Scientist: The target is a type II toxin-antitoxin system VapC family toxin from Mucilaginibacter: MQFLIDTHVLIWYLDGSEKLPDRIRNIINDTDNDIIVSIVSLWEVVIKTSKHKRLSIDITFADVYNHIVDRDYLLLNVSLQHLNTLETLTLHHGDPFDRMLIAQALTEGLTIISADRQFDAYPANVSW

The starting antibody Fv, numbered sequentially along each chain, is: VH: QVQLQQSGAELVKPGASVKLSCKASGYTFTNYRMNWVRQRPEQGLEWIGWINPSNGRTQYNEKFKGKATLTTDTSSSTAYMQLSRLTSEDSAVYFCARSPVLGGMDYWGQGTLVTVSA VL: DIVMTQSPATLSVTPGDRVSLSCRASQSVDDFLHWYQQKSHESPRLLIKYATRLLSGIPSRFSGSGSGSDFTLSINSVEPEDVGVYYCQNSFRGLYTFGAGTKLELK

Modelled complex:
């Protein structure tokens, strides 16, 4: 089964955070699942690290990128079709990273893994 | 193509300090953590700690806190480990090894022998 | 700290034997478990990452299995060049520990 994981889920997974439920950790660890990470999530890591010097996140952009490569996760770039889908989305909230993730999931037929209940307002499949 | 070249053997007296180096080539130095590992004679591997060259952050095995200090010089792609207040129990081969976060140590240096002798 | 317990400490084998080396963690490390081979007078070599993923250039007779706290390295037909010490190592939460090692030797 194919899962698009959001930025916080990926960071919690790398940190070993208790915020990540065992059910979700098992989904990510299951070799029968395809784990997909959007390039937009990498962009979000870069942006937030630059803006929040006091947020002590041990996980850097290089850590995230190299983990994706080392685990052979699928890296999903932004396509014109993703942008077409994004244009049609009703504005339920203003987070551009979340909206692009939703657009990508709808376009590609992916289930999103996210704790954010705001995703429930969209027609995308969300698992938590 | 990835190489980790360690500094030469050291013979030091008890109580002294030593600074070991590990020069990386063949990859982007700041993209990987650098680990240090001790192997005493006829014994297994002991993880000392890692340093992330992209931000200077470190994590140490509790056993080596106060004994080992990890630093890097990103301009020369070199990792350093200083060992302080050496005793005969610190006589060992010391390896550097790179890894991605949470990954395995995929490339190792050749090891540096440190001998602490009165 | 997570304690990694390897068994047996020493394994004496004949070429062609199928062998299994055990590694147990004191708590779950998910699949953040890696296997190394160290031959006499050499640096350790990474064989398997994330419990089951064989590194490029490692012979297919090596395999890894397990998750959580119970892991196995298998060699399905031991060759003379496989003599050495095998270490497991967890990378869970960025605090790494090695097992004490299993020495593989020829009879």
């Amino acid at each position: 089964m194919q899962f698009l994981i959001d930025t916080h889920v990926l960071i919690w997974y790398l940190d070993g955070s208790e915020k990540l439920p065992d059910r979700i950790r098992n989904i990510i660890n299951d070799t029968d699942n395809d784990i997909i990470v959007s390039i937009v999530s990498l962009w979000e890591v870069v942006i937030k690290t630059s803006k929040h010097k006091r947020l002590s996140i041990d996980i850097t952009f290089a850590d995230v990128y190299n983990h994706i490569v080392d685990r052979d996760y699928l890296l999903l770039n932004v396509s014109l079709q993703h942008l077409n889908t994004l244009e049609t989305l009703t504005l339920h909230h203003g987070d551009p990273f979340d909206r692009m993730l939703i657009a990508q999931a709808l376009t590609e037929g992916l289930t999103i893994i996210s704790a954010d209940r705001q995703f429930d307002a969209y027609p995308a499949n969300v698992s938590w | 193509q990835v190489q980790l070249q360690q500094s030469g053997a050291e013979l030091v007296k008890p109580g002294a300090s030593v600074k070991l180096s590990c020069k990386a080539s063949g990859y982007t130095f700041t993209n990987y953590r650098m680990n240090w590992v001790r192997q005493r004679p006829e014994q297994g591997l002991e993880w000392i700690g890692w340093i992330n060259p992209s931000n200077g952050r470190t994590q140490y095995n509790e056993k080596f806190k106060g004994k080992a200090t990890l630093t890097t010089d990103t301009s020369s792609s070199t990792a350093y480990m200083q060992l302080s207040r050496l005793t005969s129990e610190d006589s060992a081969v010391y390896f550097c090894a790179r890894s991605p976060v949470l990954g395995g140590m995929d490339y190792w240096g050749q090891g540096t022998l440190v001998t602490v002798s009165a | 700290d997570i304690v990694m317990t390897q068994s047996p400490a020493t394994l004496s084998v004949t070429p062609g034997d199928r062998v299994s080396l055990s590694c147990r963690a004191s708590q779950s490390v998910d699949d953040f478990l890696h296997w190394y081979q160290q031959k006499s007078h050499e640096s350790p070599r990474l064989l398997i990452k994330y419990a089951t993923r064989l590194l490029s250039g490692i012979p297919s007779r090596f395999s890894g299995s397990g998750s959580g706290s119970d892991f196995t390295l298998s060699i399905n037909s031991v060759e003379p060049e496989d003599v050495g010490v095998y270490y497991c190592q967890n990378s869970f939460r960025g605090l790494y520990t090695f097992g004490a090692g299993t020495k593989l030797e020829l009879k």

Colleague: All structures and binding outcomes here are predictions, with no experiments behind them.

Scientist: Does heavy Y32F with light K49R hurt binding?

Colleague: Yes, predicted binding drops, so the starting design remains our template. Heavy F32 still rests against target N66. Light R49 keeps the salt bridge to target D70 but loses the hydrogen bond to its backbone. D70 also loses heavy P100's packing and light Y50's hydrogen bond, which may explain the decline.

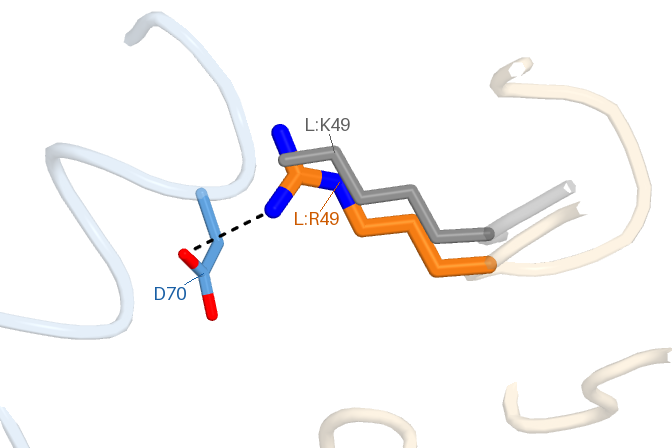
Light K49R beside target D70, with the old side chain gray, the new one orange and the target blue. The close-ups each come from a single predicted structure, whose polar contacts are dashed; the description keeps to bonds found in a majority of the models.

Scientist: I need a binder at least as good as the template. Does heavy Y32L/R33V/N52T with light D31L clear that bar?

Colleague: No, it is predicted to fall far short. In the template, heavy R33 and N52 engage target D63, and light D31 pairs with target R71. Removing those polar partners is a plausible cause, but the mutant cannot be placed reliably on the target.

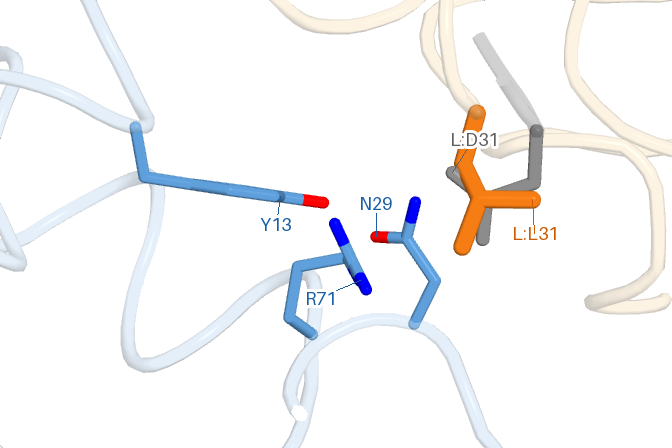
Light D31L with target Y13, N29 and R71.

Scientist: Predict the consequence of heavy Y32W/P100N for target engagement.

Colleague: Probably stronger engagement, and this becomes the template. Heavy W32 sets a larger ring against target N66, while heavy N100 replaces proline's packing on target D70 with a hydrogen bond. Light D30 also switches from target R25 to N29. Either mutation could be responsible.

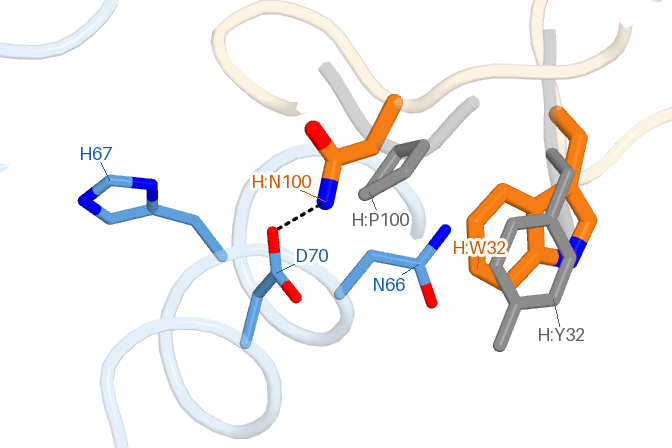
Heavy Y32W/P100N with target N66, H67 and D70.

Scientist: Does heavy N52R/R57N with light F32R/R53K hurt?

Colleague: Yes, modelled binding weakens. Heavy R52 forms salt bridges with target D58 and D63, but heavy R33 loses its bonds to both, and heavy N57 offers D58 a hydrogen bond instead of a salt bridge. Light R32 brings positive charge near target R71, possibly repelling it. Light K53 preserves the pairing with target D72.

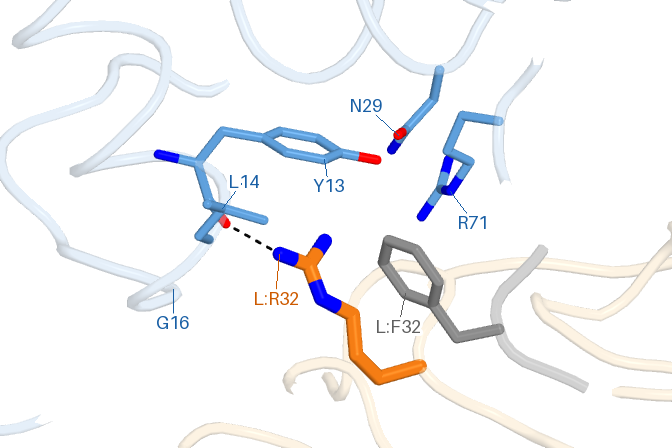
Light F32R with target Y13, L14, G16, N29 and R71.

Scientist: Does heavy V101I with light D30E at least equal the template?

Colleague: Yes, it is predicted to match it, though it isn't carried forward. Heavy I101 lies against target D63 as valine did. The longer light E30 reaches target R25 for a salt bridge while still bonding to N29, yet this brings no clear benefit.

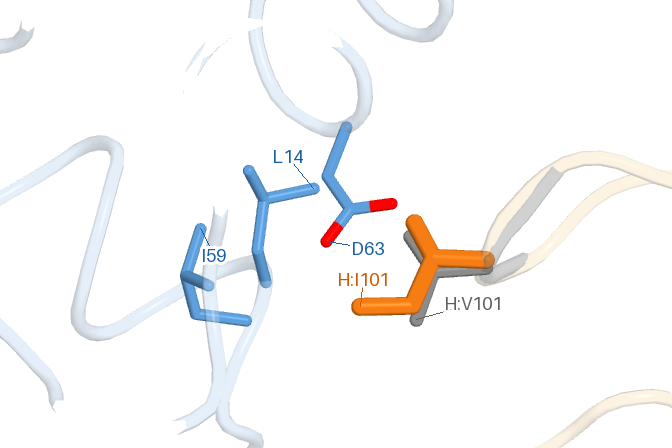
Heavy V101I with target L14, I59 and D63.

Scientist: What should heavy R33I/L102F do to engagement?

Colleague: Probably weaken it greatly. Heavy F102 extends leucine's contact with target L14 to I57 and I59. However, heavy I33 cannot replace arginine's salt bridge to target D63 or its hydrogen bond to the D58 backbone. The added hydrophobic contact apparently fails to compensate.

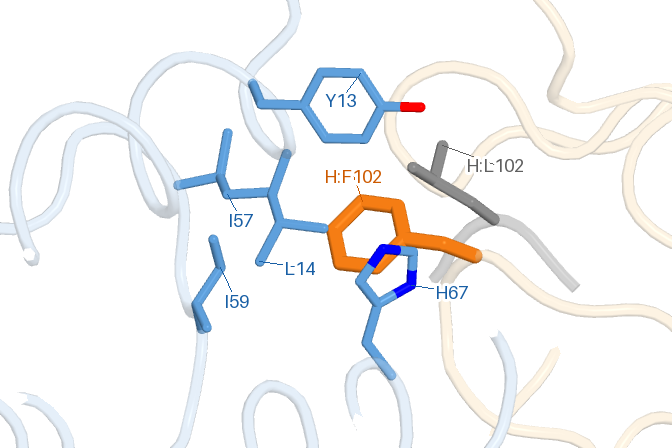
Heavy L102F with target Y13, L14, I57, I59 and H67.

Scientist: Does heavy N100P/V101I with light D30E/R53K harm binding?

Colleague: No, it helps in the prediction, and becomes the template. Heavy P100 trades the hydrogen bond to target D70 for packing, and heavy I101 now reaches target L14. Light E30 pairs with target R25, while light K53 keeps the bridge to target D72. Since heavy V101I with light D30E was neutral, the proline, the lysine or both seem necessary for this gain.

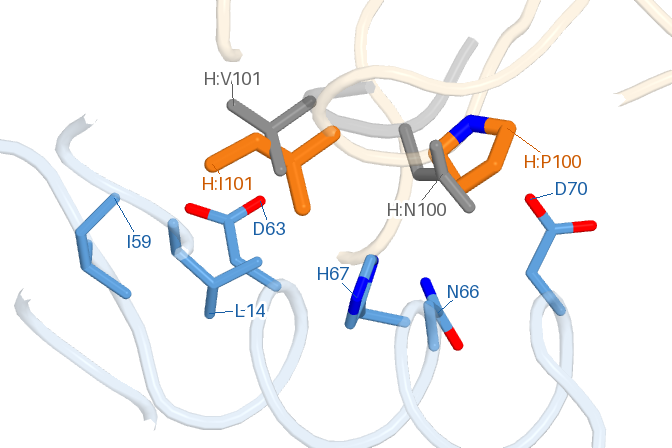
Heavy N100P/V101I with target L14, I59, D63, N66, H67 and D70.

Scientist: Does heavy W32Y/P100L with light K53R/R93Q meet the template's standard?

Colleague: No, computed binding is far weaker. Heavy Y32 loses tryptophan's steady contact with target N66, although heavy L100 touches both N66 and D70. Light R53 still pairs with target D72, and light Q93 bonds to target G16 but no longer packs there. Heavy I101 also leaves target L14, so several small losses may add up.

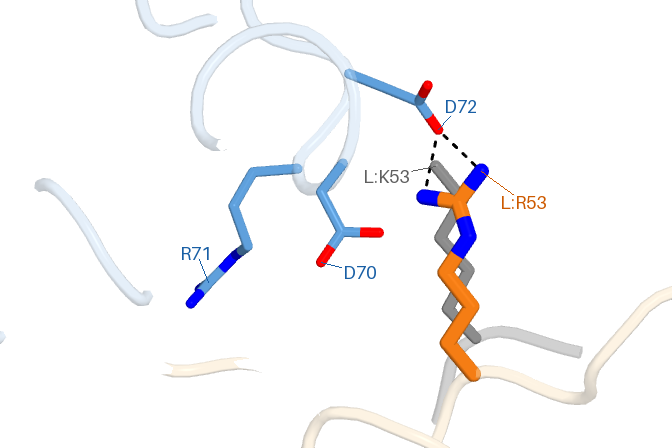
Light K53R with target D70, R71 and D72.

Scientist: Predict the effect of heavy W32Y with light E30D.

Colleague: Probably weaker engagement. Heavy Y32 still meets target N66, with a smaller ring. The shorter light D30 holds target R25 but loses the hydrogen bond to N29. That suggests size or reach matters at one or both positions.

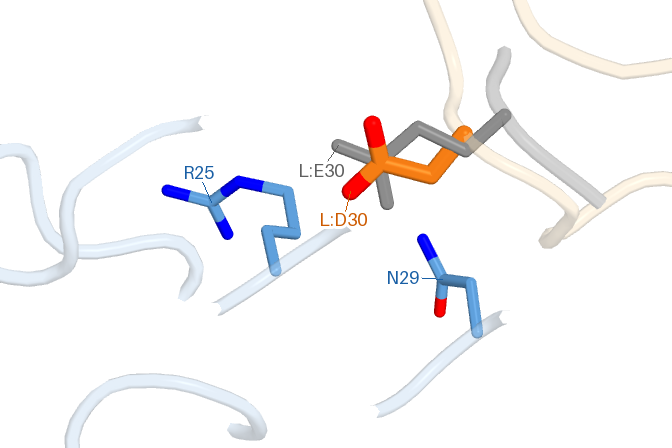
Light E30D with target R25 and N29.

Scientist: Does heavy R33L/R57Y hurt binding?

Colleague: Yes, severely, according to the prediction. Heavy L33 loses the salt bridge to target D63 and finds no stable partner, while heavy Y57 touches target D58 without pairing with its charge. Two neutral side chains probably suit this acidic patch poorly.

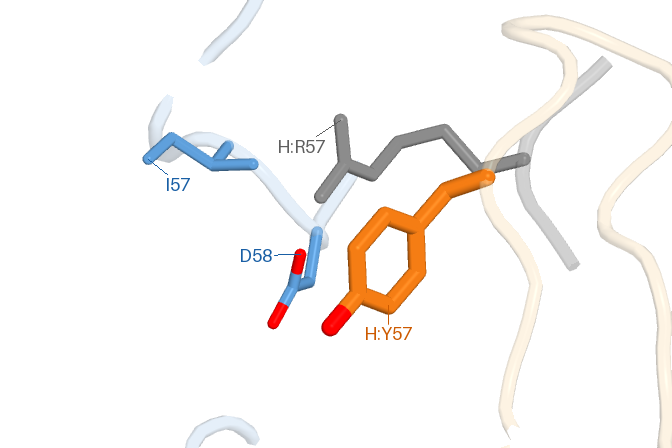
Heavy R57Y with target I57 and D58.

Scientist: Is heavy W32Y with light K53E at least as good as the template?

Colleague: No, it is expected to bind much more weakly. Heavy Y32 stays against target N66, but light E53 loses the salt bridge to target D72 and only grazes D70 and R71. Reversing the charge near two aspartates is a likely cause, though the tyrosine may contribute.

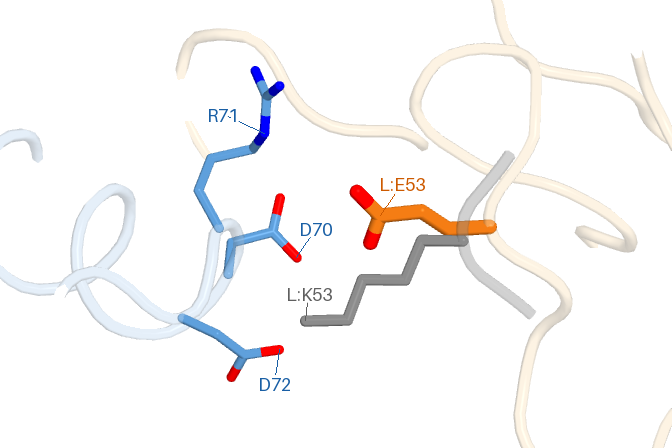
Light K53E with target D70, R71 and D72.

Scientist: What do you expect from heavy N31Y/R57L/L102V with light K49H?

Colleague: Probably weaker engagement. Heavy Y31 preserves the contacts with target A62 and N66. Heavy L57 and light H49, however, give up salt bridges to target D58 and D70 respectively, and the shorter heavy V102 scarcely reaches target L14. Both charge and packing may matter.

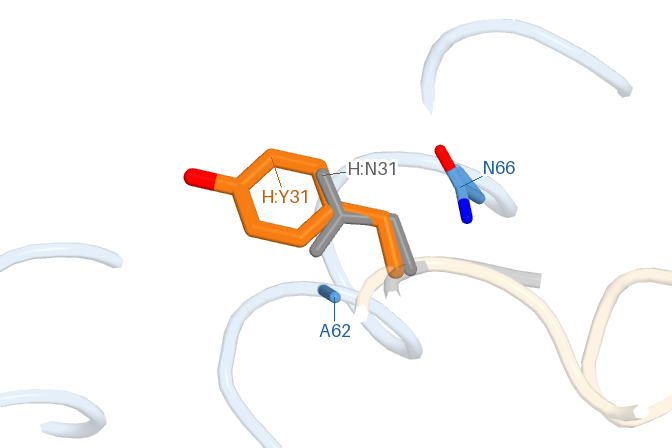
Heavy N31Y with target A62 and N66.

Scientist: Does heavy N31L/R33K/I101T with light R93H impair binding?

Colleague: No, predicted binding is essentially unchanged, and the template stays. Heavy K33 loses the salt bridge to target D63, and light H93 nearly lets go of target G16. Meanwhile heavy L31 spreads from target A62 onto F61 and Y65, and heavy T101 exchanges contact with target L14 for hydrogen bonds to D63 and N66. Gains and losses may cancel.

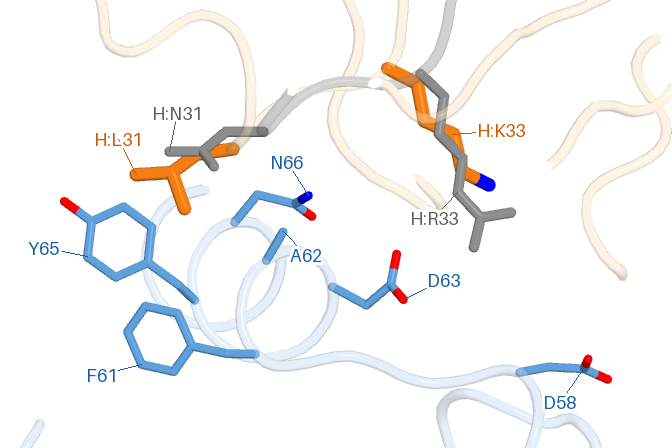
Heavy N31L/R33K with target D58, F61, A62, D63, Y65 and N66.

Scientist: Does heavy R57H/G103R with light Y50N/K53R clear the template's bar?

Colleague: No, the prediction puts it far below. In the template, heavy R57 pairs with target D58, light Y50 lies against target D70 and R71, and heavy G103 sits near that same D70. Lost contacts or crowding by heavy R103 could be responsible, but there is no dependable model of this complex to tell us.

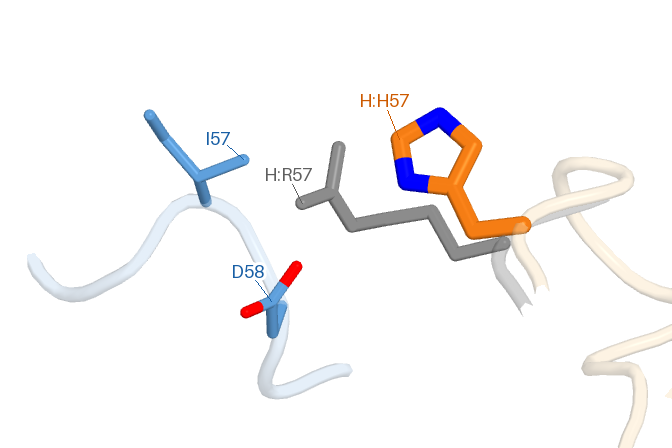
Heavy R57H, overlaid on the template's pose, with target I57 and D58.

Scientist: Predict engagement for heavy L102F with light Y50A.

Colleague: Probably much weaker. Heavy F102 adds contact with target I57, but light A50 loses tyrosine's hydrogen bond and packing with target D70, retaining only R71. Heavy W32, P100 and I101 also lose contacts. The missing tyrosine may be costly, though the bulky phenylalanine could also disturb its neighbors.

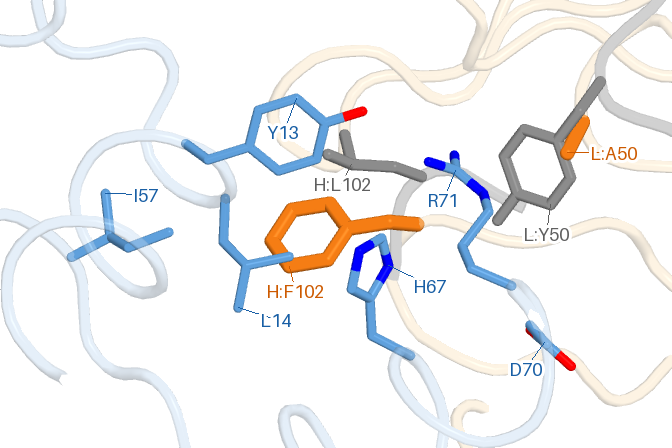
Heavy L102F and light Y50A with target Y13, L14, I57, H67, D70 and R71.

Scientist: Does heavy S54G/G103S hurt binding?

Colleague: No, modelled binding improves, making this the template. Heavy S103 hydrogen-bonds to target D70, which glycine hardly reached. Heavy G54, like the serine before it, only brushes target T60, but neighboring heavy N55 now meets T60 and bonds to the target D58 backbone, perhaps because glycine frees the loop. Heavy I101 gains target I59, while light R93 loses its bond to target G16. Neither mutation can take sole credit.

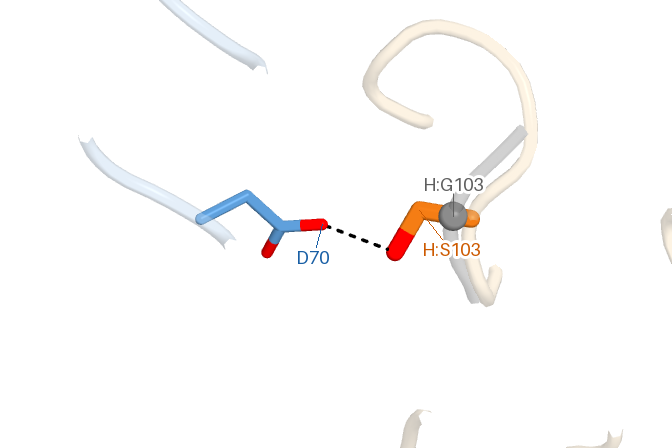
Heavy G103S with target D70.

Scientist: Does heavy G54L/P100D hold up against the template?

Colleague: No, its predicted binding falls far short. Heavy L54 now rests on target T60, but heavy N55 loses its new contacts and heavy N52 its bond to target D63. Heavy D100 touches target N66 and puts negative charge beside D70, where proline packed. Crowding and repulsion are both plausible.

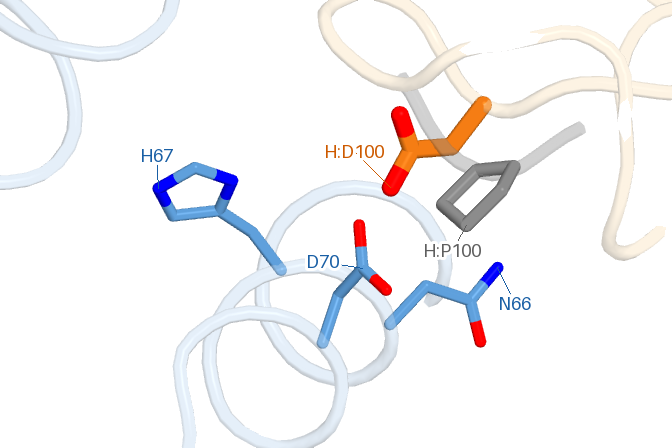
Heavy P100D with target N66, H67 and D70.

Scientist: Which design is best overall?

Colleague: The one carrying heavy Y32W/S54G/V101I/G103S and light D30E/R53K. It has a confidently modelled interface and is predicted to bind far better than the start: VH: QVQLQQSGAELVKPGASVKLSCKASGYTFTNWRMNWVRQRPEQGLEWIGWINPGNGRTQYNEKFKGKATLTTDTSSSTAYMQLSRLTSEDSAVYFCARSPILSGMDYWGQGTLVTVSA VL: DIVMTQSPATLSVTPGDRVSLSCRASQSVEDFLHWYQQKSHESPRLLIKYATKLLSGIPSRFSGSGSGSDFTLSINSVEPEDVGVYYCQNSFRGLYTFGAGTKLELK

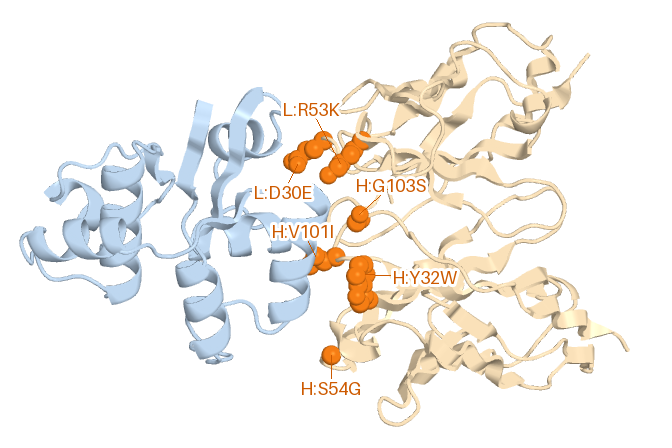
The final complex, with the target pale blue, the binder pale orange and side chains that differ from the start as orange spheres.

Scientist: What does this target want from a binder?

Colleague: The predictions favor positive side chains facing its aspartates: heavy R57 at target D58, heavy R33 at D63, light K49 at D70 and light K53 at D72. Hydrogen bonds reinforce these, from heavy N52 and N55 to target D63 and D58, and from heavy S103 and light Y50 to target D70. Target R25 and R71 take acidic partners, light E30 and D31.

For packing, they favor heavy W32 on target N66, heavy P100 on target D70, light F32 on target Y13, and aliphatic heavy I101 and L102 around target L14, with heavy position 54 kept small.

They disfavor mutants that put hydrophobic residues at heavy 33, neutralize heavy 57, remove the ring of light Y50, resize heavy L102 or introduce like charges near target D70, R71 or D72. Every mutant combines mutations, so these preferences for single positions remain inferences.